The site on thiamin biosynthesis protein S from Florideophyceae is a patch of strands and loops rich in isoleucine, interspersed with acidic side chains and asparagines. A binder has to cover that greasy surface without stranding nearby polar groups away from water. The starting design, a 91-residue minibinder, faced it with its second and third helices.

Target sequence: MLNLKQEYYVTVFVNGKPFNCLNSMSIKDLLLYLDFDLDLIIVEYNNEIINLSSFDIFSLNMNDSIEVITIVGGG

Starting binder: MSLREYILRLLRIIKSIAEKLIKNPKDEEWKEILKQLYKLVEVAIEKVKKDNDAEEEALKSIRQFIRLLKKYFEALAKKKESGEEEEEEEQ

Structure prediction before any mutation:
């Protein structure tokens, strides 16, 4: 039973746009994959504002809503 | 006044509010969030000053900054309601 935790995909929404992510990804992993600058964002996870220290803690779940407040048009 | 100047005025007001809240924080968890808001507002001001086409996206950002401030004050109100803090004149 030693590796019974299986990886599977969940759909999460980042600023309303759907992304398929492995359940093993953290919020931090997803935001870095999407090229957000973690020093210049504010994140609302399921309607609750979370600090940068929490980005590694939360696992992604199906239909999670992530709103990233940043300056659009990041060059 | 032009839309650009109006946007800059709103951003400067939000910046001032964030700065004051950071200096006298009523919630330590929110202090770091308010510092991030201050940074984002500074970036937004510079972008609007340098890019004539940034106005629509700046307005979108302003709406989010205001929503964030509203969430902060709502969080403070919930904390005050459950904590029953006394002896402060609210204005």
């Amino acid at each position: 039973m030693l590796n019974l935790k299986q990886e599977y995909y969940v759909t999460v929404f980042v600023n309303g746009k759907p992304f398929n992510c492995l359940n093993s990804m953290s919020i931090k992993d997803l935001l870095l994959y999407l090229d957000f600058d973690l020093d210049l964002i504010i994140v609302e996870y399921n309607n609750e504002i979370i600090n940068l220290s929490s980005f590694d803690i939360f696992s992604l779940n199906m239909n999670d809503s992530i709103e990233v407040i940043t300056i659009v048009g990041g060059g | 006044m032009s839309l650009r100047e109006y946007i800059l005025r709103l951003l400067r007001i939000i910046k001032s509010i964030a700065e004051k809240l950071i200096k006298n924080p009523k919630d330590e968890e929110w202090k770091e969030i308010l510092k991030q808001l201050y940074k984002l507002v500074e970036v937004a001001i510079e972008k609007v000053k340098k890019d004539n086409d940034a106005e629509e996206e700046a307005l979108k950002s302003i709406r989010q900054f205001i929503r964030l401030l509203k969430k902060y004050f709502e969080a403070l109100a919930k904390k005050k309601e459950s904590g029953e803090e006394e002896e402060e004149e609210e204005q």

All structures and binding changes here were computed, and none was measured. Each candidate was compared with the template, the best design up to that point. Residues belong to the binder unless marked as the target's.

### Candidate 1: position 53

Swapping Asp53 to Ser gave higher predicted affinity. This loop residue had no steady contact with the target in either form, so the interface contacts did not explain the gain. Ser53 went into the template.

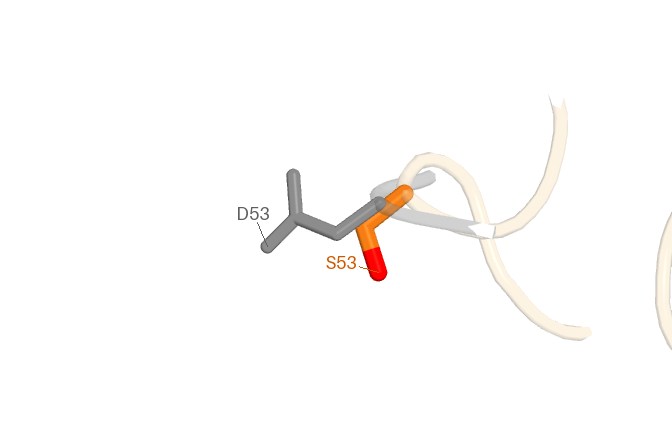
Asp53 to Ser, with the old side chain gray and the new one orange; target residues, blue elsewhere, are too distant to appear. Here and below, any dashes link polar atoms that lie close in one sampled model; only those that persist from model to model count as bonds in the text.

### Candidate 2: position 36

Gln36 to Val, in helix 2, was computed to be favorable. Glutamine had hydrogen-bonded to the backbone of target Asp39 and Ile41 while resting against target Ile42. Valine gave up those bonds and nestled against target Leu40, Ile41 and Ile42, and the binder's Ile33 and Leu40 gained contacts too. Nonpolar packing apparently outweighed the lost bonds, and Val36 was kept.

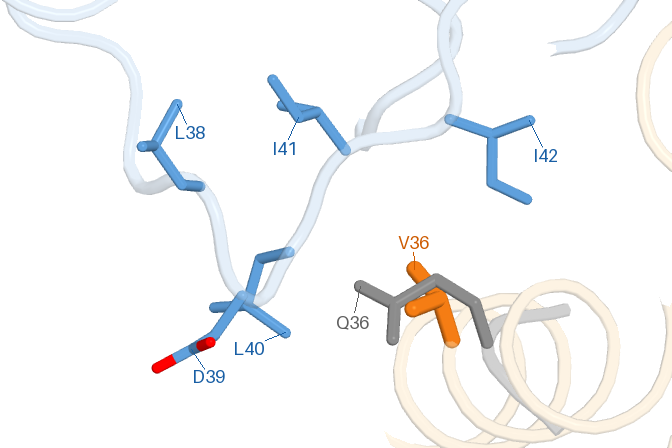
Gln36 to Val beside target residues Leu38 through Ile42.

### Candidate 3: positions 32 and 68

With Glu32 to Met and Leu68 to Phe together, predicted affinity was lower. In helix 2, position 32 lost its faint contact with target Asn51, and Glu29 lost its hydrogen bond there. In helix 3, phenylalanine met the same target Ile42 and Ile49 as leucine had. The ring may have been too bulky, but neither swap could be blamed individually. Both were dropped.

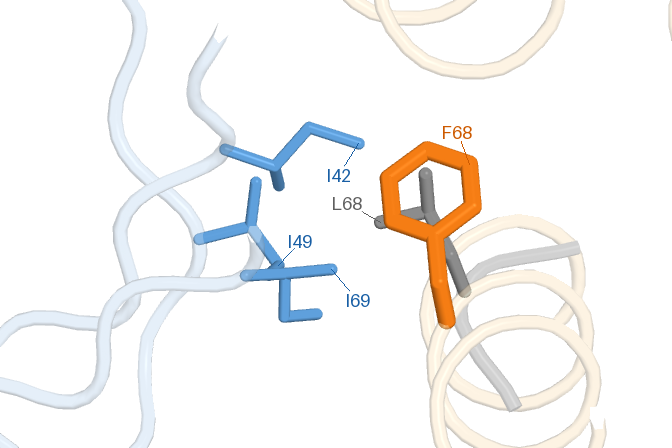
Leu68 to Phe with target Ile42, Ile49 and Ile69.

### Candidate 4: positions 40 and 57

Leu40 to Glu, paired with Glu57 to Ala, was computed to be strongly unfavorable and was discarded. No reliable binding pose emerged. Leu40, in helix 2, had sat among target Leu40, Ile42, Thr70 and Ile71, whereas Glu57, in helix 3, had only brushed target Val72 and Gly73. Burying a carboxylate in that greasy cluster was the likelier problem, though it was not tested alone.

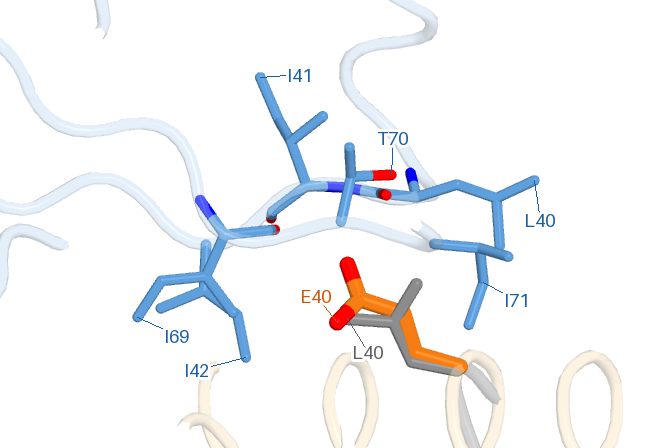
Leu40 to Glu, overlaid on the earlier pose, with target Leu40 to Ile42 and Ile69 to Ile71.

### Candidate 5: position 32

Glu32 to Ser left predicted affinity essentially unchanged. Both side chains merely grazed target Asn51. Glu29 again lost its backbone hydrogen bond to that asparagine, which suggested that the bond was worth little. The template kept Glu32.

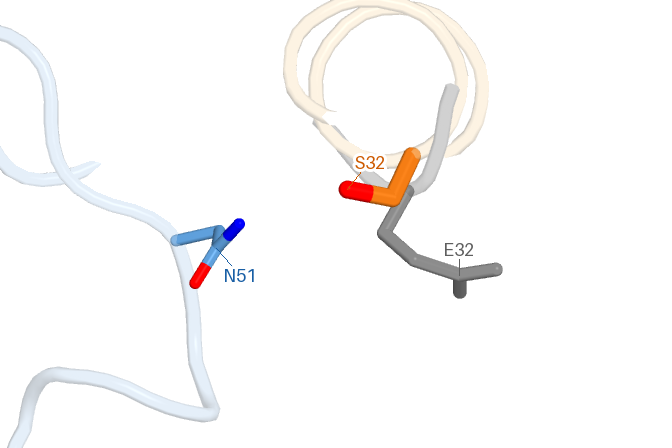
Glu32 to Ser near target Asn51.

### Candidate 6: position 68

Predicted affinity was far lower with Leu68 to Pro. Leucine had lain against target Ile42 and Ile49, but the variant could not be placed with confidence. Proline lacks the backbone NH that a helix needs, so it probably distorted helix 3 as well as removing that packing. Leu68 stayed.

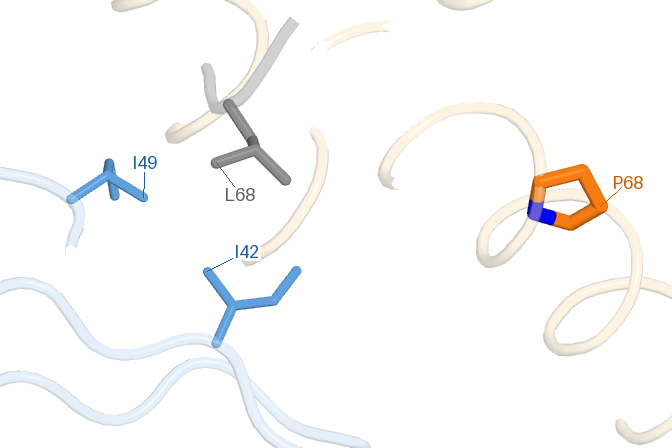
Leu68 to Pro, superposed on the earlier pose, with target Ile42 and Ile49.

### Candidate 7: position 29

Changing Glu29 to Leu, in helix 2, was computed to be neutral. Packing against target Asn51 replaced the backbone hydrogen bond, while Leu68 slipped away from target Ile49. A greasy side chain seemed to offer no net benefit at this polar edge, and it was not adopted.

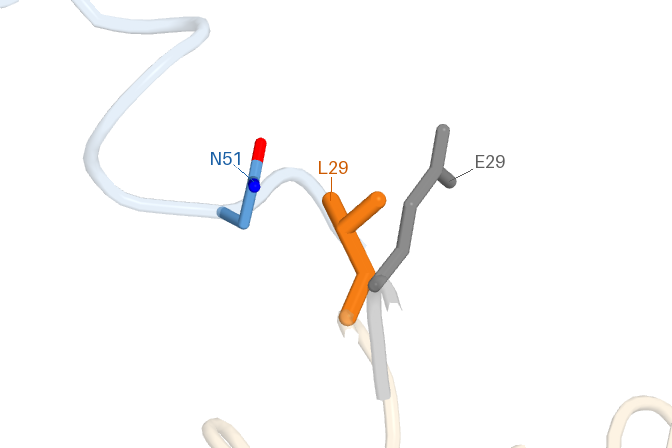
Glu29 to Leu next to target Asn51.

### Candidate 8: position 44

Ala44 to Phe proved strongly unfavorable in the calculation. This helix 2 alanine had only just reached target Ile71, and with phenylalanine there was no trustworthy pose. Any spare room was presumably too small, or the wrong shape, for a rigid ring. The template was unchanged.

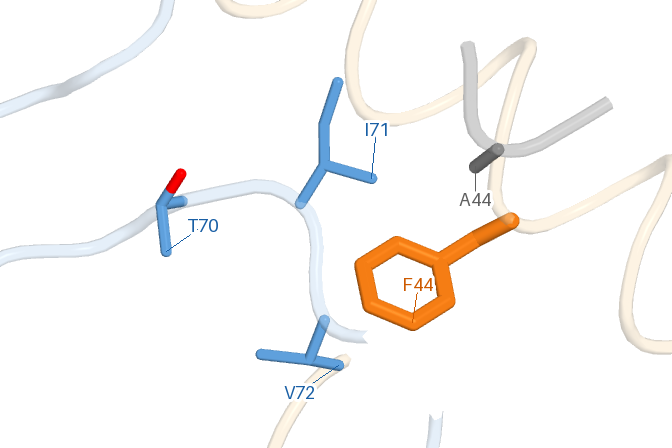
Ala44 to Phe with target Thr70, Ile71 and Val72.

### Candidate 9: position 29

Predicted affinity was higher after swapping Glu29 to Lys. In place of the old hydrogen bond to target Asn51, lysine leaned on that residue and donated a bond to the backbone of target Ile49. Glu32 also gained a hydrogen bond to target Asn51. A long, positive donor plausibly suited an edge bearing backbone carbonyls and target Glu48. Lys29 was carried forward.

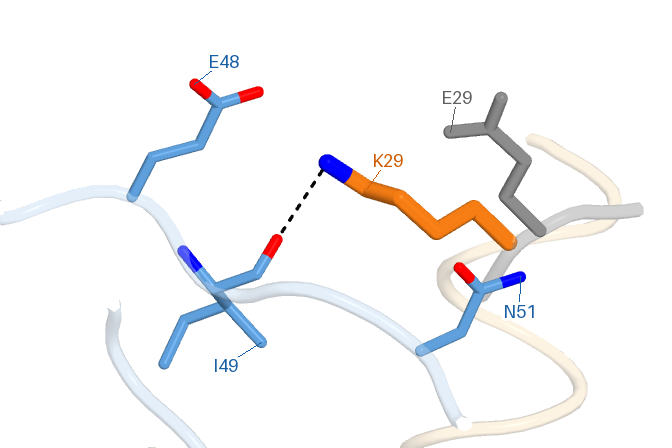
Glu29 to Lys with target Glu48, Ile49 and Asn51.

### Candidate 10: positions 29 and 64

Combining Lys29 to Val with Gln64 to Lys made predicted affinity much lower. Valine still touched target Asn51 but could not bond to the backbone of target Ile49. Position 64, in helix 3, stayed against target Ile69, now carrying a charge beside a nonpolar group. Either change could have contributed, and neither was retained.

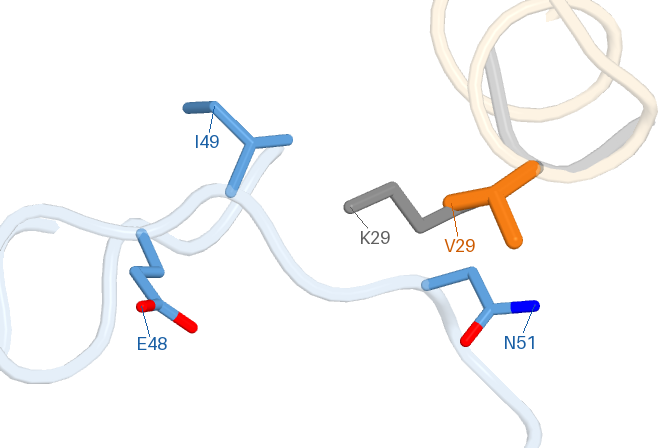
Lys29 to Val with target Glu48, Ile49 and Asn51.

### Candidate 11: positions 67 and 68

Arg67 to Lys with Leu68 to Gln, both in helix 3, was computed to be unfavorable. The salt bridge from Arg67 to target Glu44 disappeared, as did the packing of position 68 on target Ile42 and Ile49. The binder shifted, bringing Tyr6 and Arg9 onto the target while Ile33 and Leu40 left target Ile42. The new contacts apparently did not make up for the old, and the pair was rejected.

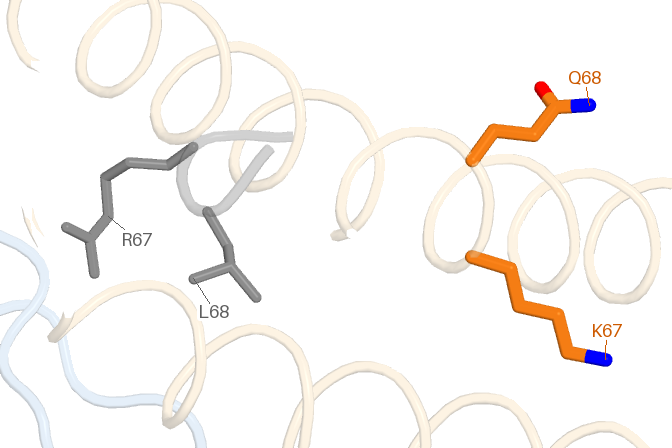
Leu68 to Gln and Arg67 to Lys, with the old binder laid onto the new pose and no target residue near enough to draw.

### Candidate 12: positions 43 and 68

Val43 to Met plus Leu68 to Val yielded higher predicted affinity. In helix 2, the longer methionine kept valine's contact with target Ile71 and also reached target Leu40. Val68 still met target Ile42 and Ile49, and Leu37 joined in on target Ile42. Broader nonpolar coverage could explain the gain, though the credit could not be divided. Both swaps entered the template.

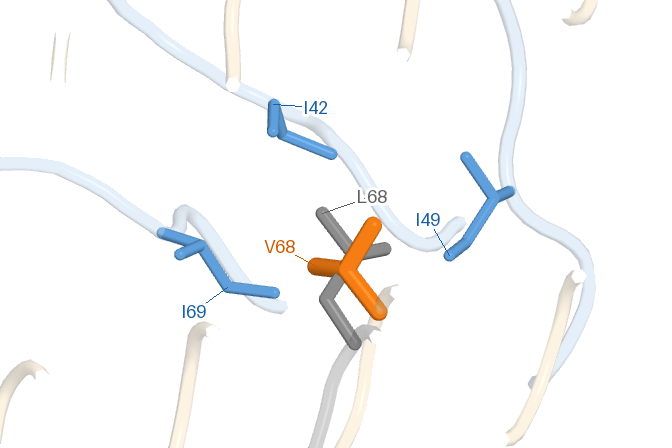
Leu68 to Val with target Ile42, Ile49 and Ile69.

### Candidate 13: positions 42, 44 and 61

The combination of Glu42 to Asn, Ala44 to Leu and Ser61 to Thr was computed to be favorable. Position 42, in helix 2, had no steady target contact either way, and position 61, in helix 3, still only skimmed target Thr70 and Ile71. The clearest new contact was Leu44 settling against target Ile71. Leucine may have fitted where the larger, stiffer phenylalanine had not, but it was never tried alone. All three were kept.

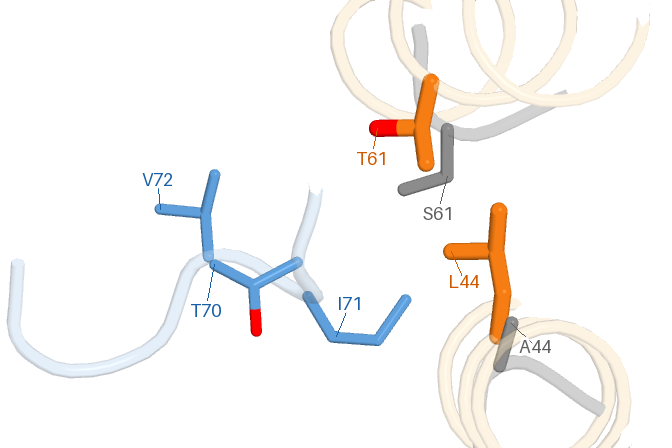
Ser61 to Thr and Ala44 to Leu with target Thr70, Ile71 and Val72.

### Candidate 14: position 68

Val68 to Trp sent predicted affinity much lower. In this template valine touched only target Ile42, while tryptophan also reached target Ile49 and Ile69. However, Lys71 lost its hydrogen bond to the backbone of target Asn47. The indole probably crowded the interface despite touching more of it, so Val68 remained.

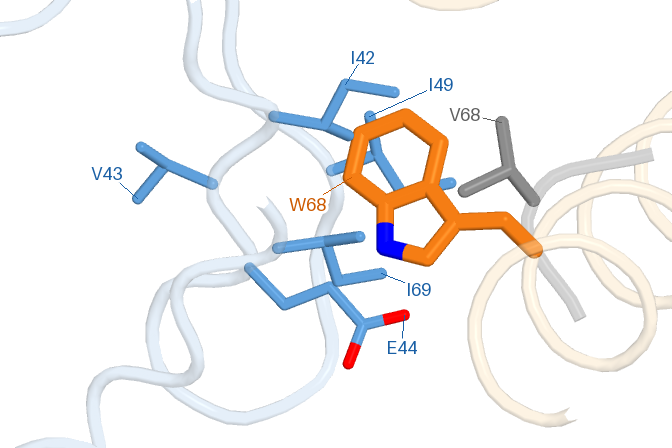
Val68 to Trp with target Ile42, Val43, Glu44, Ile49 and Ile69.

### Candidate 15: position 57

Glu57 to Gln made no real difference to predicted affinity. Glutamine sat more firmly against target Val72, but Val36 lost touch with target Leu40, and the binder's Leu40 with target Thr70. These small changes may have cancelled out. Glu57 was left in place.

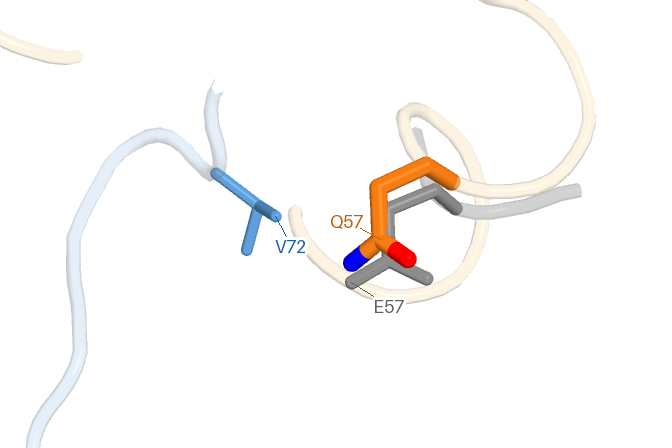
Glu57 to Gln beside target Val72.

### Candidate 16: position 36

Predicted affinity held about level with Val36 to Leu. Leucine kept the contact with target Ile42 but not those with target Leu40 and Ile41. Either aliphatic side chain seemed adequate, perhaps because covering target Ile42 without burying a polar group mattered most. The template retained valine.

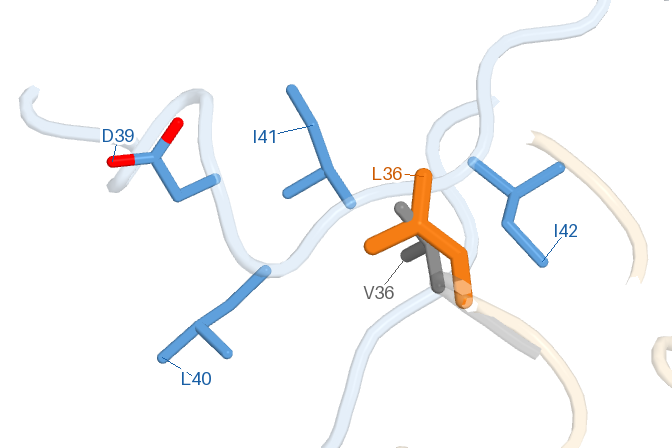
Val36 to Leu with target Asp39 through Ile42.

### Candidate 17: positions 32 and 40

Glu32 to Leu alongside Leu40 to His was computed to be highly unfavorable, and no dependable pose was found. Leucine could not reproduce the hydrogen bond from Glu32 to target Asn51, and histidine put a polar ring where Leu40 had met target Leu40, Ile42, Thr70 and Ile71. Since serine had been tolerated at 32 earlier, position 40 was the stronger suspect. Neither swap was kept.

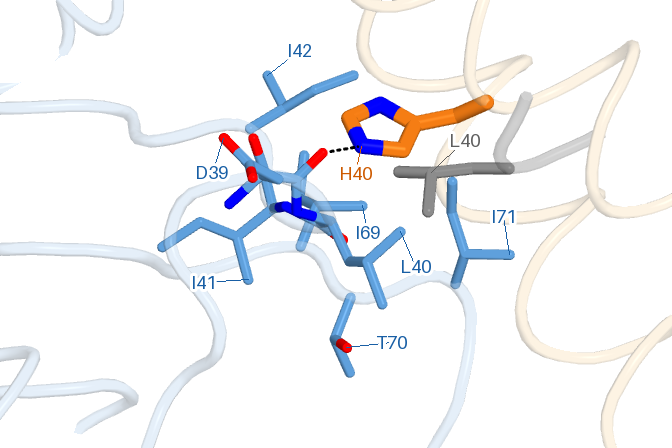
Leu40 to His, overlaid for comparison, with target Asp39 to Ile42 and Ile69 to Ile71.

### What the predictions favored

The best design was candidate 13, with a confidently modelled interface and far higher predicted affinity than the start. It carried Lys29, Val36, Asn42, Met43, Leu44, Ser53, Thr61 and Val68.

Final binder: MSLREYILRLLRIIKSIAEKLIKNPKDEKWKEILKVLYKLVNMLIEKVKKDNSAEEEALKTIRQFIRVLKKYFEALAKKKESGEEEEEEEQ

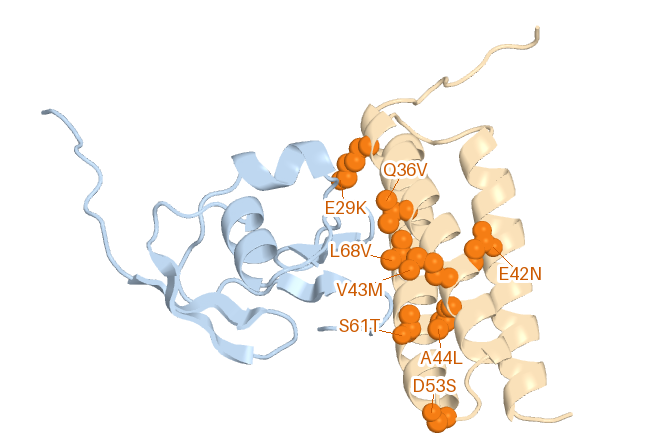
The final complex, with the target pale blue, the binder pale orange and the changed side chains as orange spheres.

The predictions favored an aliphatic center. Val36, Leu37, Leu40, Met43, Leu44 and Val68 together covered target Leu40, Ile42 and Ile71, with valine or leucine serving at 36 and 68. Trp30 and Ile33 covered target Ile49, and Gln64 and Phe65 covered target Ile69, though none of these was varied alone.

At the rim, the models favored long, positive donors. Lys29 paired with target Glu48 and the backbone of target Ile49, Arg67 and Lys71 bridged to target Glu44, and Lys47 bonded to the backbone of target Val72. Positions 32 and 57 tolerated other polar residues.

The changes to avoid, by these predictions, were aromatic bulk at 44 or 68 and proline at 68. Polar or charged residues at 40, and glutamine at 68, also looked poor, although they appeared only in combination with other swaps.